User: A phenylalanine on my target sits against both helices of a 66-residue minibinder. The target is IolU, an NADP(+)-dependent scyllo-inositol 2-dehydrogenase from Bacillota.

Target: MGDLKIIECNYSQYSSRYDAFKNGEVLPAFSPKAGGGALMDINIYNIHFVVGILGRPDSVKYLANVERGIDTSGILLLDYPGCKVVCIGAKDSAAPIRSLIQGDKGSVVLNGPPNLCDSFVVNMNGQTSQAMDKKVHPHRMYEEFREFAGMIEAKDFAKAKEMLEQSQVVMEIAEEALAGAGIVLG

Starting binder: SKEAEEAIEELRELLQRMVRRLERKHVDPPGATPGSRGLFRKMKAFLEEKYREQVAYVLAVDAASN

Modelled complex:
């Protein structure tokens, strides 16, 4: 794939709770006091995926559709040196759930939620596209991330600790995004 | 294996520290009023989910190494 240039993640899944929300009900999924909203409920998996590849970004900007104090959808921009990232999460609309990783020598499309990776397609510049089966086994998913992220071989138990520590970065990005969009969760 | 068990214990201790940090930040900050703990519960649940994924990773790597 060469040098990474653009990552686009879209995790948009229409919620039946949004129908109730439009009719005046506030269920936990759309309750600020319950910590709901598109960022915390769904887009956070995109953030976790990106942080696992690129680590902490230089800056965070969140453009949200806000209704009654909660984000029903939003676009998160993460800025890295040489690589720009957009994470889309929506509960008020739907789209094909997928992630696109673009490099200067090729690209990868991951179908399905980034934490599951139902299937993927690799496009190399000037080559025929390659596709994998619908469901990526967790072990194969780990191997594929190793190739892209430079992860070391099996028996690296210390990597698990590093990956869990990355979840703190994800939480900090979420806090910054919500604050920047003026969303206050209880 | 012993190495895997030690790694899992380290993950558990790390999770506990991360959860306590979140609790201090979002539940019991200076000047906080009693109220909803919704954000803390959501963040804690996310961290617990990632902890379980890393435990599963350790166990899978351990099994593959035999």
């Amino acid at each position: 794939m060469g040098d990474l240039k653009i990552i686009e993640c879209n995790y948009s899944q229409y919620s039946s709770r949004y129908d109730a929300f439009k009719n005046g009900e506030v269920l936990p999924a759309f309750s600020p006091k319950a910590g709901g909203g598109a960022l915390m409920d769904i887009n956070i998996y995109n953030i976790h995926f990106v942080v696992g590849i690129l680590g902490r970004p230089d800056s965070v900007k969140y453009l949200a559709n806000v209704e009654r104090g909660i984000d029903t959808s939003g676009i998160l921009l993460l800025d890295y040196p040489g690589c720009k990232v957009v994470c889309i999460g929506a509960k008020d609309s739907a789209a094909p759930i997928r992630s696109l990783i673009q490099g200067d020598k090729g690209s990868v499309v991951l179908n399905g939620p980034p934490n599951l990776c139902d299937s993927f397609v690799v496009n190399m510049n000037g080559q025929t596209s390659q596709a994998m089966d619908k469901k990526v086994h967790p072990h194969r998913m780990y191997e594929e991330f190793r190739e892209f992220a430079g992860m070391i071989e099996a028996k690296d138990f210390a990597k698990a600790k590093e990956m869990l520590e990355q979840s703190q970065v994800v939480m900090e990005i979420a806090e910054e995004a919500l604050a920047g969009a003026g969303i206050v969760l209880g | 294996s012993k190495e895997a068990e030690e790694a899992i214990e380290e993950l558990r201790e790390l999770l506990q520290r991360m959860v306590r940090r979140l609790e201090r930040k979002h539940v019991d900050p200076p000047g906080a009023t009693p109220g909803s703990r919704g954000l803390f519960r959501k963040m804690k649940a996310f961290l617990e989910e990632k902890y379980r994924e890393q435990v599963a990773y350790v166990l899978a790597v351990d099994a593959a190494s035999n």

Advisor: That is target Phe157. The structures and binding effects here are model predictions, so experiments might disagree. Each step mutates the binder and is compared with the reference, the best design so far.

User: Binder Leu22 grazes target Glu175, Glu49 hydrogen-bonds to Tyr45, and Lys50 lies against His48 and Ser167. Suppose Leu22Ile, Glu49Asp and Lys50Tyr are introduced. What happens to binding?

Advisor: It probably weakens greatly, with no reliable bound arrangement. Aspartate may fall short of target Tyr45, or the new ring may crowd His48, but their effects are inseparable here.

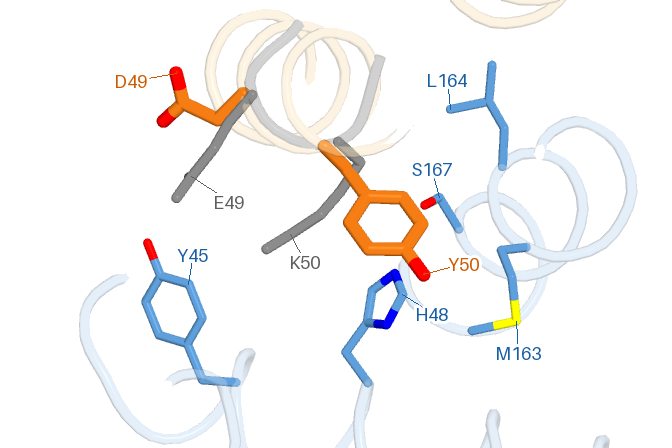
Lys50Tyr and Glu49Asp, old side chains gray and new orange, near target Tyr45, His48 and Ser167 in blue. Throughout, dashed lines are the polar contacts of just the one model drawn; the discussion ignores those that don't recur across predictions.

User: Binder Glu10 brushes target Lys161, Met18 meets Leu164, Ser167 and Gln168, and Leu39 touches Met40 and Leu185 while its backbone bonds to Gly186. Do Glu10Arg, Met18Leu and Leu39Tyr gain affinity?

Advisor: No, predicted affinity falls sharply, and the binder's placement becomes uncertain. Tyrosine could be too bulky for leucine's niche, though the other mutations may contribute.

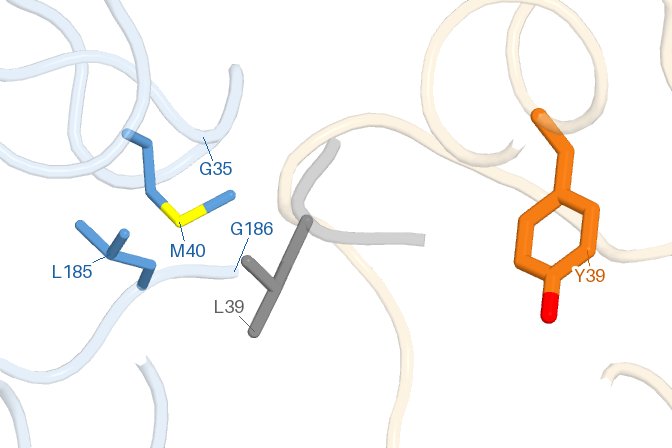
Leu39Tyr, overlaid on the earlier pose, near target Met40 and Leu185.

User: Val61, on the binder's second helix, contacts target Lys155 and Phe157. I'm worried Val61Ile might wreck binding. Should I be?

Advisor: No, predicted binding is about the same, so the reference stays. Isoleucine keeps Phe157 but loses Lys155, and binder Ser36 loses its hydrogen bond to target Lys33. The similar branched side chain seems an adequate substitute.

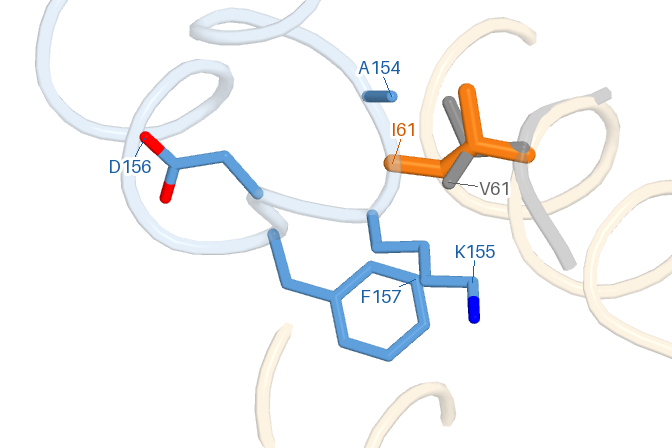
Val61Ile beside target Lys155 and Phe157.

User: Binder Ala7 rests on target Phe157, and Leu39 on Met40 and Leu185. Are Ala7Gly and Leu39Ile likely to make the binder stickier?

Advisor: No, it is predicted to be far less sticky, with no convincing complex. Glycine may loosen the first helix, and isoleucine's branching near the backbone may fit poorly.

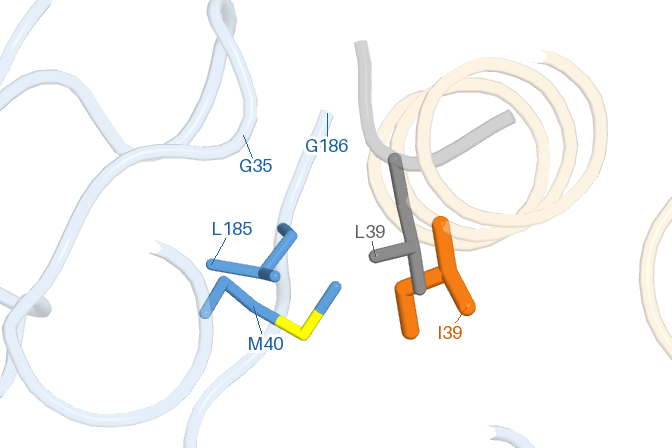
Leu39Ile near target Met40 and Leu185.

User: Binder Tyr57 leans on target Ala160. Is it correct to say Tyr57Ser outperforms the reference?

Advisor: No, it is predicted to underperform badly, leaving no dependable pose. This lone mutation suggests that the position needs nonpolar bulk or helix support, which small, polar serine supplies poorly.

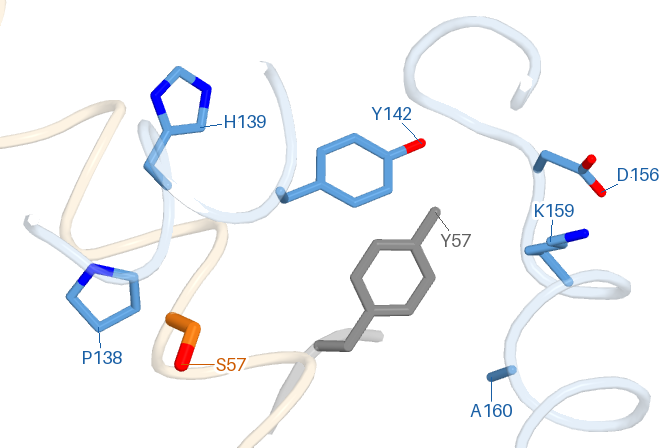
Tyr57Ser, overlaid on the earlier pose, near target Tyr142 and Ala160.

User: Binder Glu49 touches and hydrogen-bonds to target Tyr45. Is Glu49Gln an improvement or a regression?

Advisor: A regression in predicted binding. Glutamine only skims Tyr45, while binder Ser36 loses its Lys33 bond and Gly186 contact, and binder Val61 leaves Lys155. A neutral amide may accept the tyrosine's hydrogen bond less well than a carboxylate.

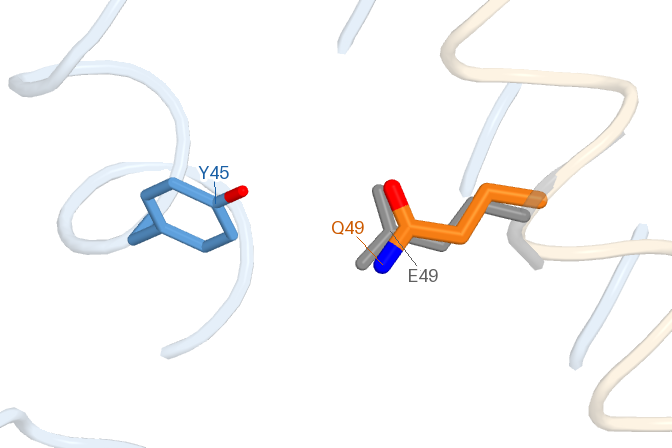
Glu49Gln beside target Tyr45.

User: Binder Leu22 hardly reaches target Glu175, while Val61 meets Lys155 and Phe157. What would Leu22Tyr with Val61Trp do to binding?

Advisor: It is expected to weaken. Tyrosine reaches target Met171, tryptophan keeps valine's partners, and binder Lys42 gains Met40. However, binder Lys25 loses its packing against Glu175, and Ser36 its Lys33 bond. The larger rings may shift how the binder sits.

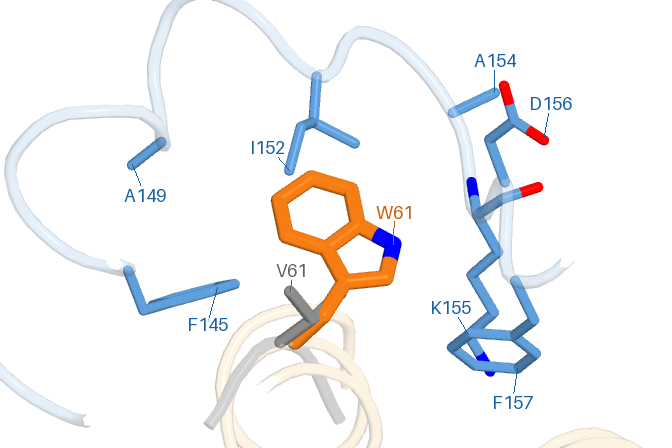
Val61Trp near target Ile152, Lys155 and Phe157.

User: Binder Glu3 touches target Phe157, Gly38 skims Lys33 through Gly35 and Gly186, and Leu39 meets Met40 and Leu185. Do Glu3Ile, Gly38Met and Leu39Met raise affinity?

Advisor: No, computed affinity drops steeply, and no clear binding mode emerges. Methionine may not fit where glycine sits so near the target, but no mutation is isolated.

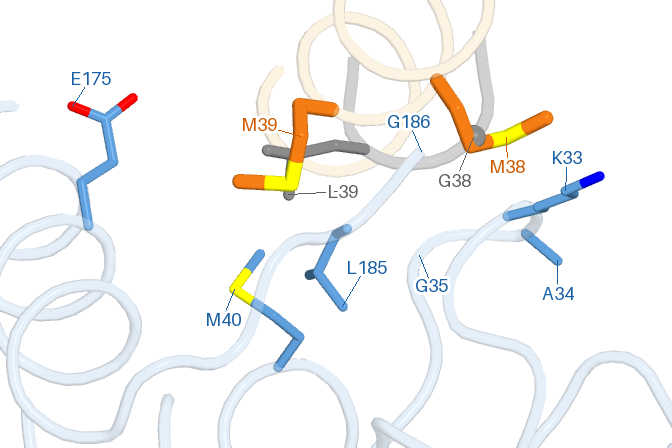
Leu39Met and Gly38Met near target Lys33, Met40 and Leu185.

User: Binder His26 hydrogen-bonds to target Glu175, and Val61 sits against Lys155 and Phe157. Should I worry about His26Arg with Val61Trp?

Advisor: Yes, binding is predicted to worsen greatly, with no trustworthy placement. Both variants carrying Trp61 fare worse, which hints at excess bulk, although each includes another mutation.

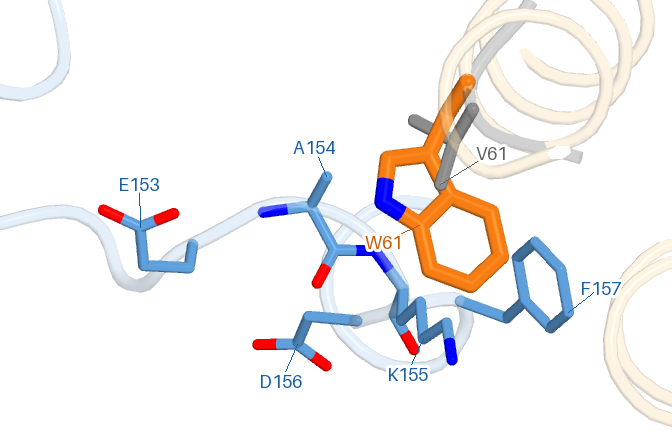
Val61Trp, overlaid on the earlier pose, near target Lys155 and Phe157.

User: Binder Lys50 lies along target His48 and Ser167, and Tyr51 covers Leu164. Are Lys50Gln and Tyr51Arg likely to make it stickier?

Advisor: No, much less sticky in the prediction, and the docking is unresolved. Replacing an aromatic ring with a charged group beside nonpolar Leu164 may be costly, as may shortening the lysine.

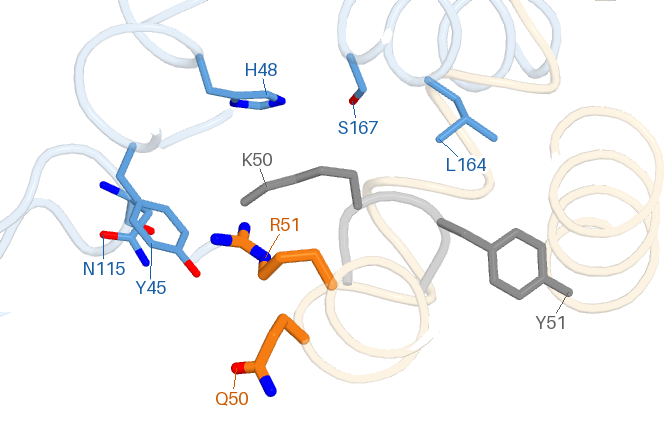
Lys50Gln and Tyr51Arg, overlaid on the earlier pose, near target His48, Leu164 and Ser167.

User: Binder Leu39 contacts target Met40 and Leu185, and Leu47 contacts Ser167 and Met171. Is it fair to say Leu39Arg with Leu47Asp outperforms the reference?

Advisor: No, modelled binding is far poorer, without a credible complex. Both mutations put charges against largely oily surfaces, which probably cannot repay the cost of stripping away their water.

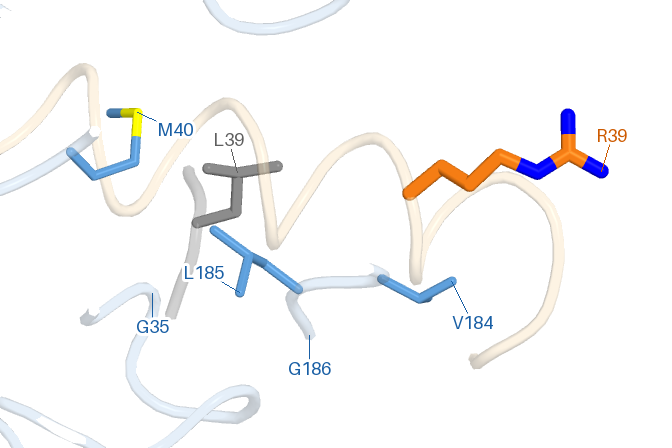
Leu39Arg, overlaid on the earlier pose, near target Met40 and Leu185.

User: Binder Ala4 touches target Phe157, Gln54 spans Ala160, Met163 and Leu164, and Tyr57 meets Ala160. Are Ala4Thr, Gln54Phe and Tyr57Met an improvement or a regression?

Advisor: A large predicted regression, with no settled interface to inspect. Threonine and phenylalanine add bulk where the helices approach the target, so crowding is one possibility.

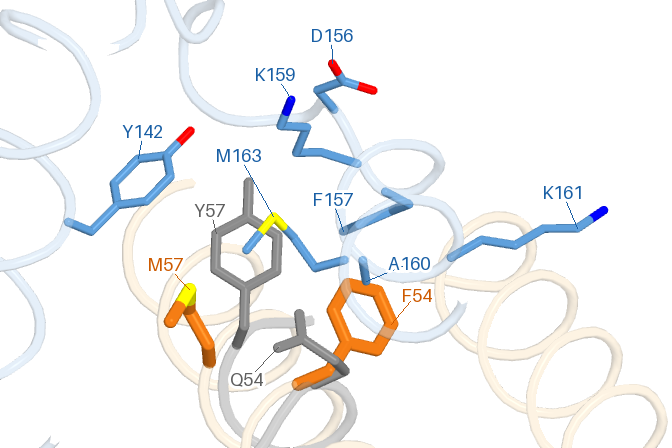
Tyr57Met and Gln54Phe, overlaid on the earlier pose, near target Ala160 and Met163.

User: Binder Lys50 rests against target His48 and Ser167, and Tyr57 against Ala160. Suppose Lys50Arg and Tyr57Leu go in. What happens?

Advisor: Predicted binding improves, and this becomes the reference. Arginine keeps lysine's partners, while leucine has no consistent target contact. Binder Ser36 loses its Lys33 bond, Val61 leaves Lys155, and Asp62 leaves Phe157, so contacts do not explain the gain. Perhaps arginine preserves reach and charge while leucine supports the helix.

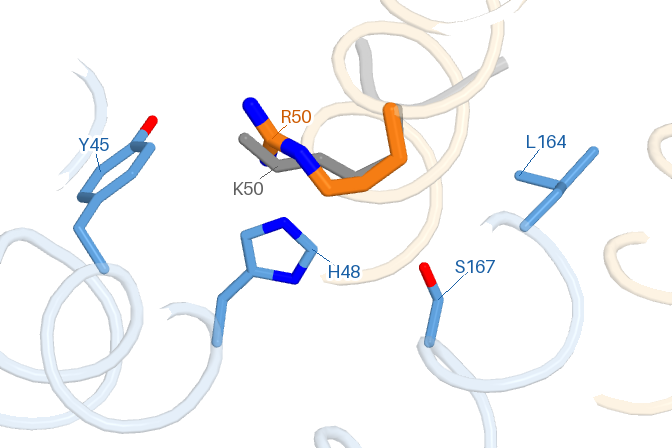
Lys50Arg near target His48 and Ser167.

User: On the binder's first helix, Glu3 touches target Phe157, Leu11 meets Ala160, Lys161 and Leu164, and Met18 meets Leu164, Ser167 and Gln168. Do Glu3Lys, Leu11Asn and Met18His gain affinity?

Advisor: No, expected affinity falls a long way, and the binder cannot be placed reliably. The more polar side chains may disrupt the nonpolar cover over target Leu164.

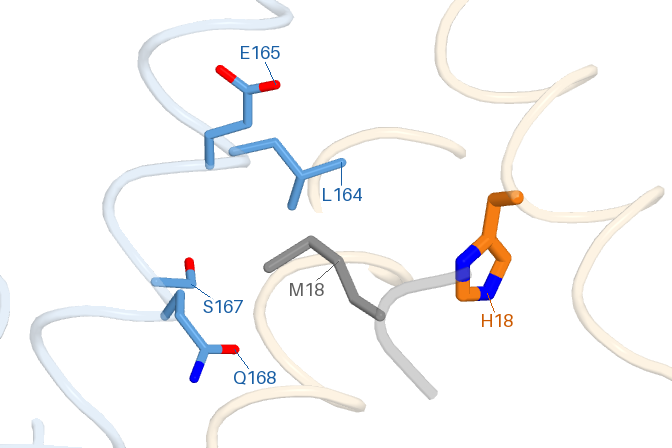
Met18His, overlaid on the earlier pose, near target Leu164 and Gln168.

User: Binder Gln16 has no regular target partner, His26 hydrogen-bonds to target Glu175, and Val61 now touches Glu153. Should I fear that Gln16Glu, His26Tyr and Val61Ile wreck binding?

Advisor: No, they are predicted to enhance it, and all carry forward. Glu16 stays off the interface, Tyr26 keeps the Glu175 bond, and Ile61 meets target Met151, Ile152 and Phe157. Binder Arg21 gains a salt bridge to Glu175, Pro34 reaches Lys33, and Leu39 reaches Leu178, though some first-helix packing is lost. Isoleucine may suit that nonpolar patch, but alone it makes little difference in the starting design, so the gain may depend on the accompanying or earlier mutations.

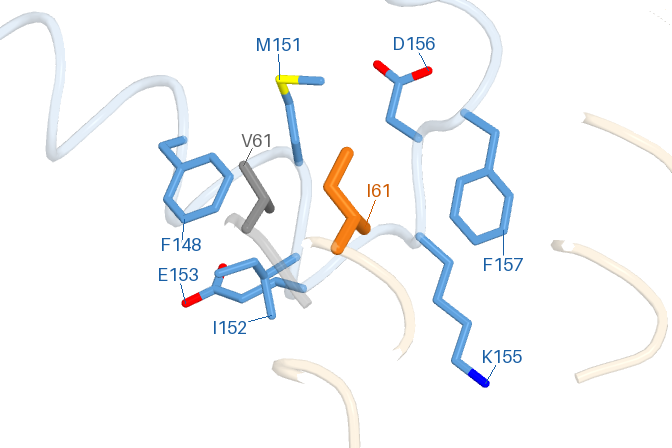
Val61Ile near target Met151, Ile152 and Phe157.

User: Pro29, in the binder's loop, makes no lasting target contact. Is Pro29Ser likely to make the binder stickier?

Advisor: Yes, it is predicted to be stickier and becomes the reference. Serine makes no lasting contact either, so the interface offers no explanation. Releasing proline's backbone constraint might let the helices settle better.

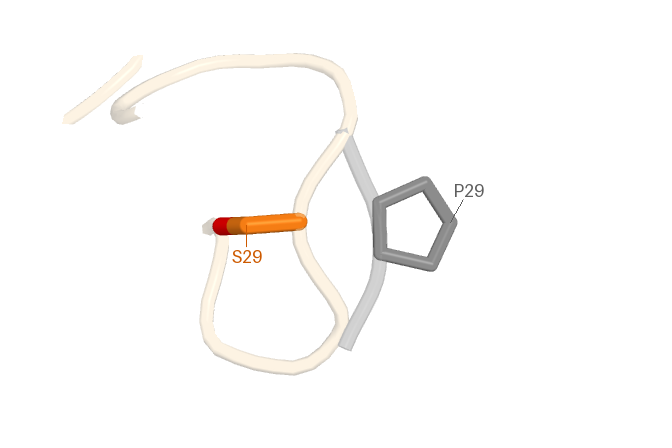
Pro29Ser, with no target residue close enough to draw.

User: Binder Leu11 touches target Ala160, Lys161 and Leu164, Leu39 touches Met40, Leu178 and Leu185, and Glu53 has no stable partner. Is it correct that Leu11Met, Leu39Ile and Glu53Lys outperform the reference?

Advisor: No, predicted binding is far worse. Met11 keeps the same partners, Lys53 remains unengaged, and binder Gln54 trades packing against Ala160 for a hydrogen bond to its backbone. Ile39 keeps target Leu185 and gains Gly35 but loses Met40 and Leu178. Leucine's shape probably matters, although position 39 is never changed alone.

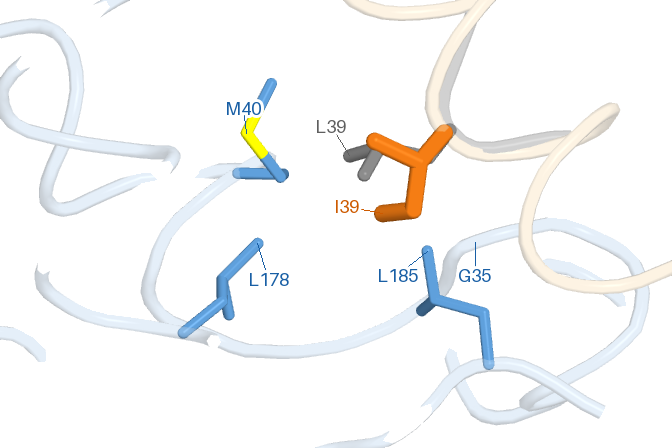
Leu39Ile near target Gly35, Met40, Leu178 and Leu185.

User: Which design comes out best?

Advisor: The one carrying Gln16Glu, His26Tyr, Pro29Ser, Lys50Arg, Tyr57Leu and Val61Ile. Its predicted binding is far better than the start's, with a confidently modelled interface.

Final binder: SKEAEEAIEELRELLERMVRRLERKYVDSPGATPGSRGLFRKMKAFLEERYREQVALVLAIDAASN

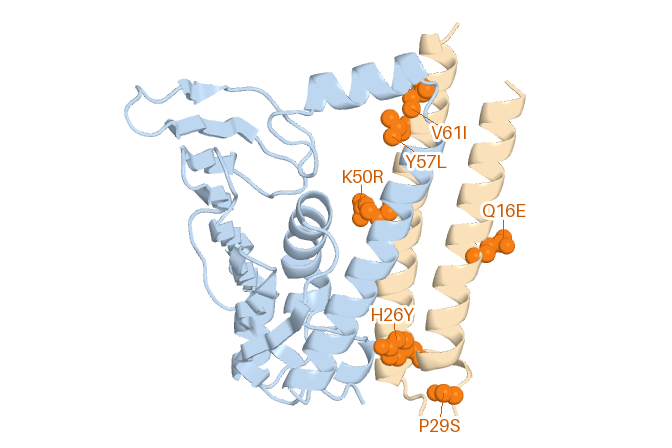
The final complex, with the target pale blue, the binder pale orange and the changed side chains as orange spheres.

User: What does this target want from a binder?

Advisor: The predictions favor a largely nonpolar face with polar partners at its edges. Small binder residues Ala4 and Ala7 join Val58 and Ile61 around target Phe157, while binder Leu11, Leu14, Met18 and Tyr51 cover Leu164. Binder Leu39 fits against target Met40, Leu178 and Leu185, and binder Met43, Phe46 and Leu47 gather around Met171. In the final model, binder Leu57 also reaches target Phe148 and Met151.

At the edges, target Glu175 takes salt bridges from binder Arg21 and Lys25 and a hydrogen bond from Tyr26, and target Asp41 pairs with binder Lys42. The favored designs keep a long, positive side chain at binder position 50, and serine beats proline at 29.

The predictions disfavor serine at 57 and glutamine at 49. With less certainty, because these mutations come in groups, they also disfavor replacing Leu39, placing tryptophan at 61, and putting polar or charged side chains into the nonpolar face.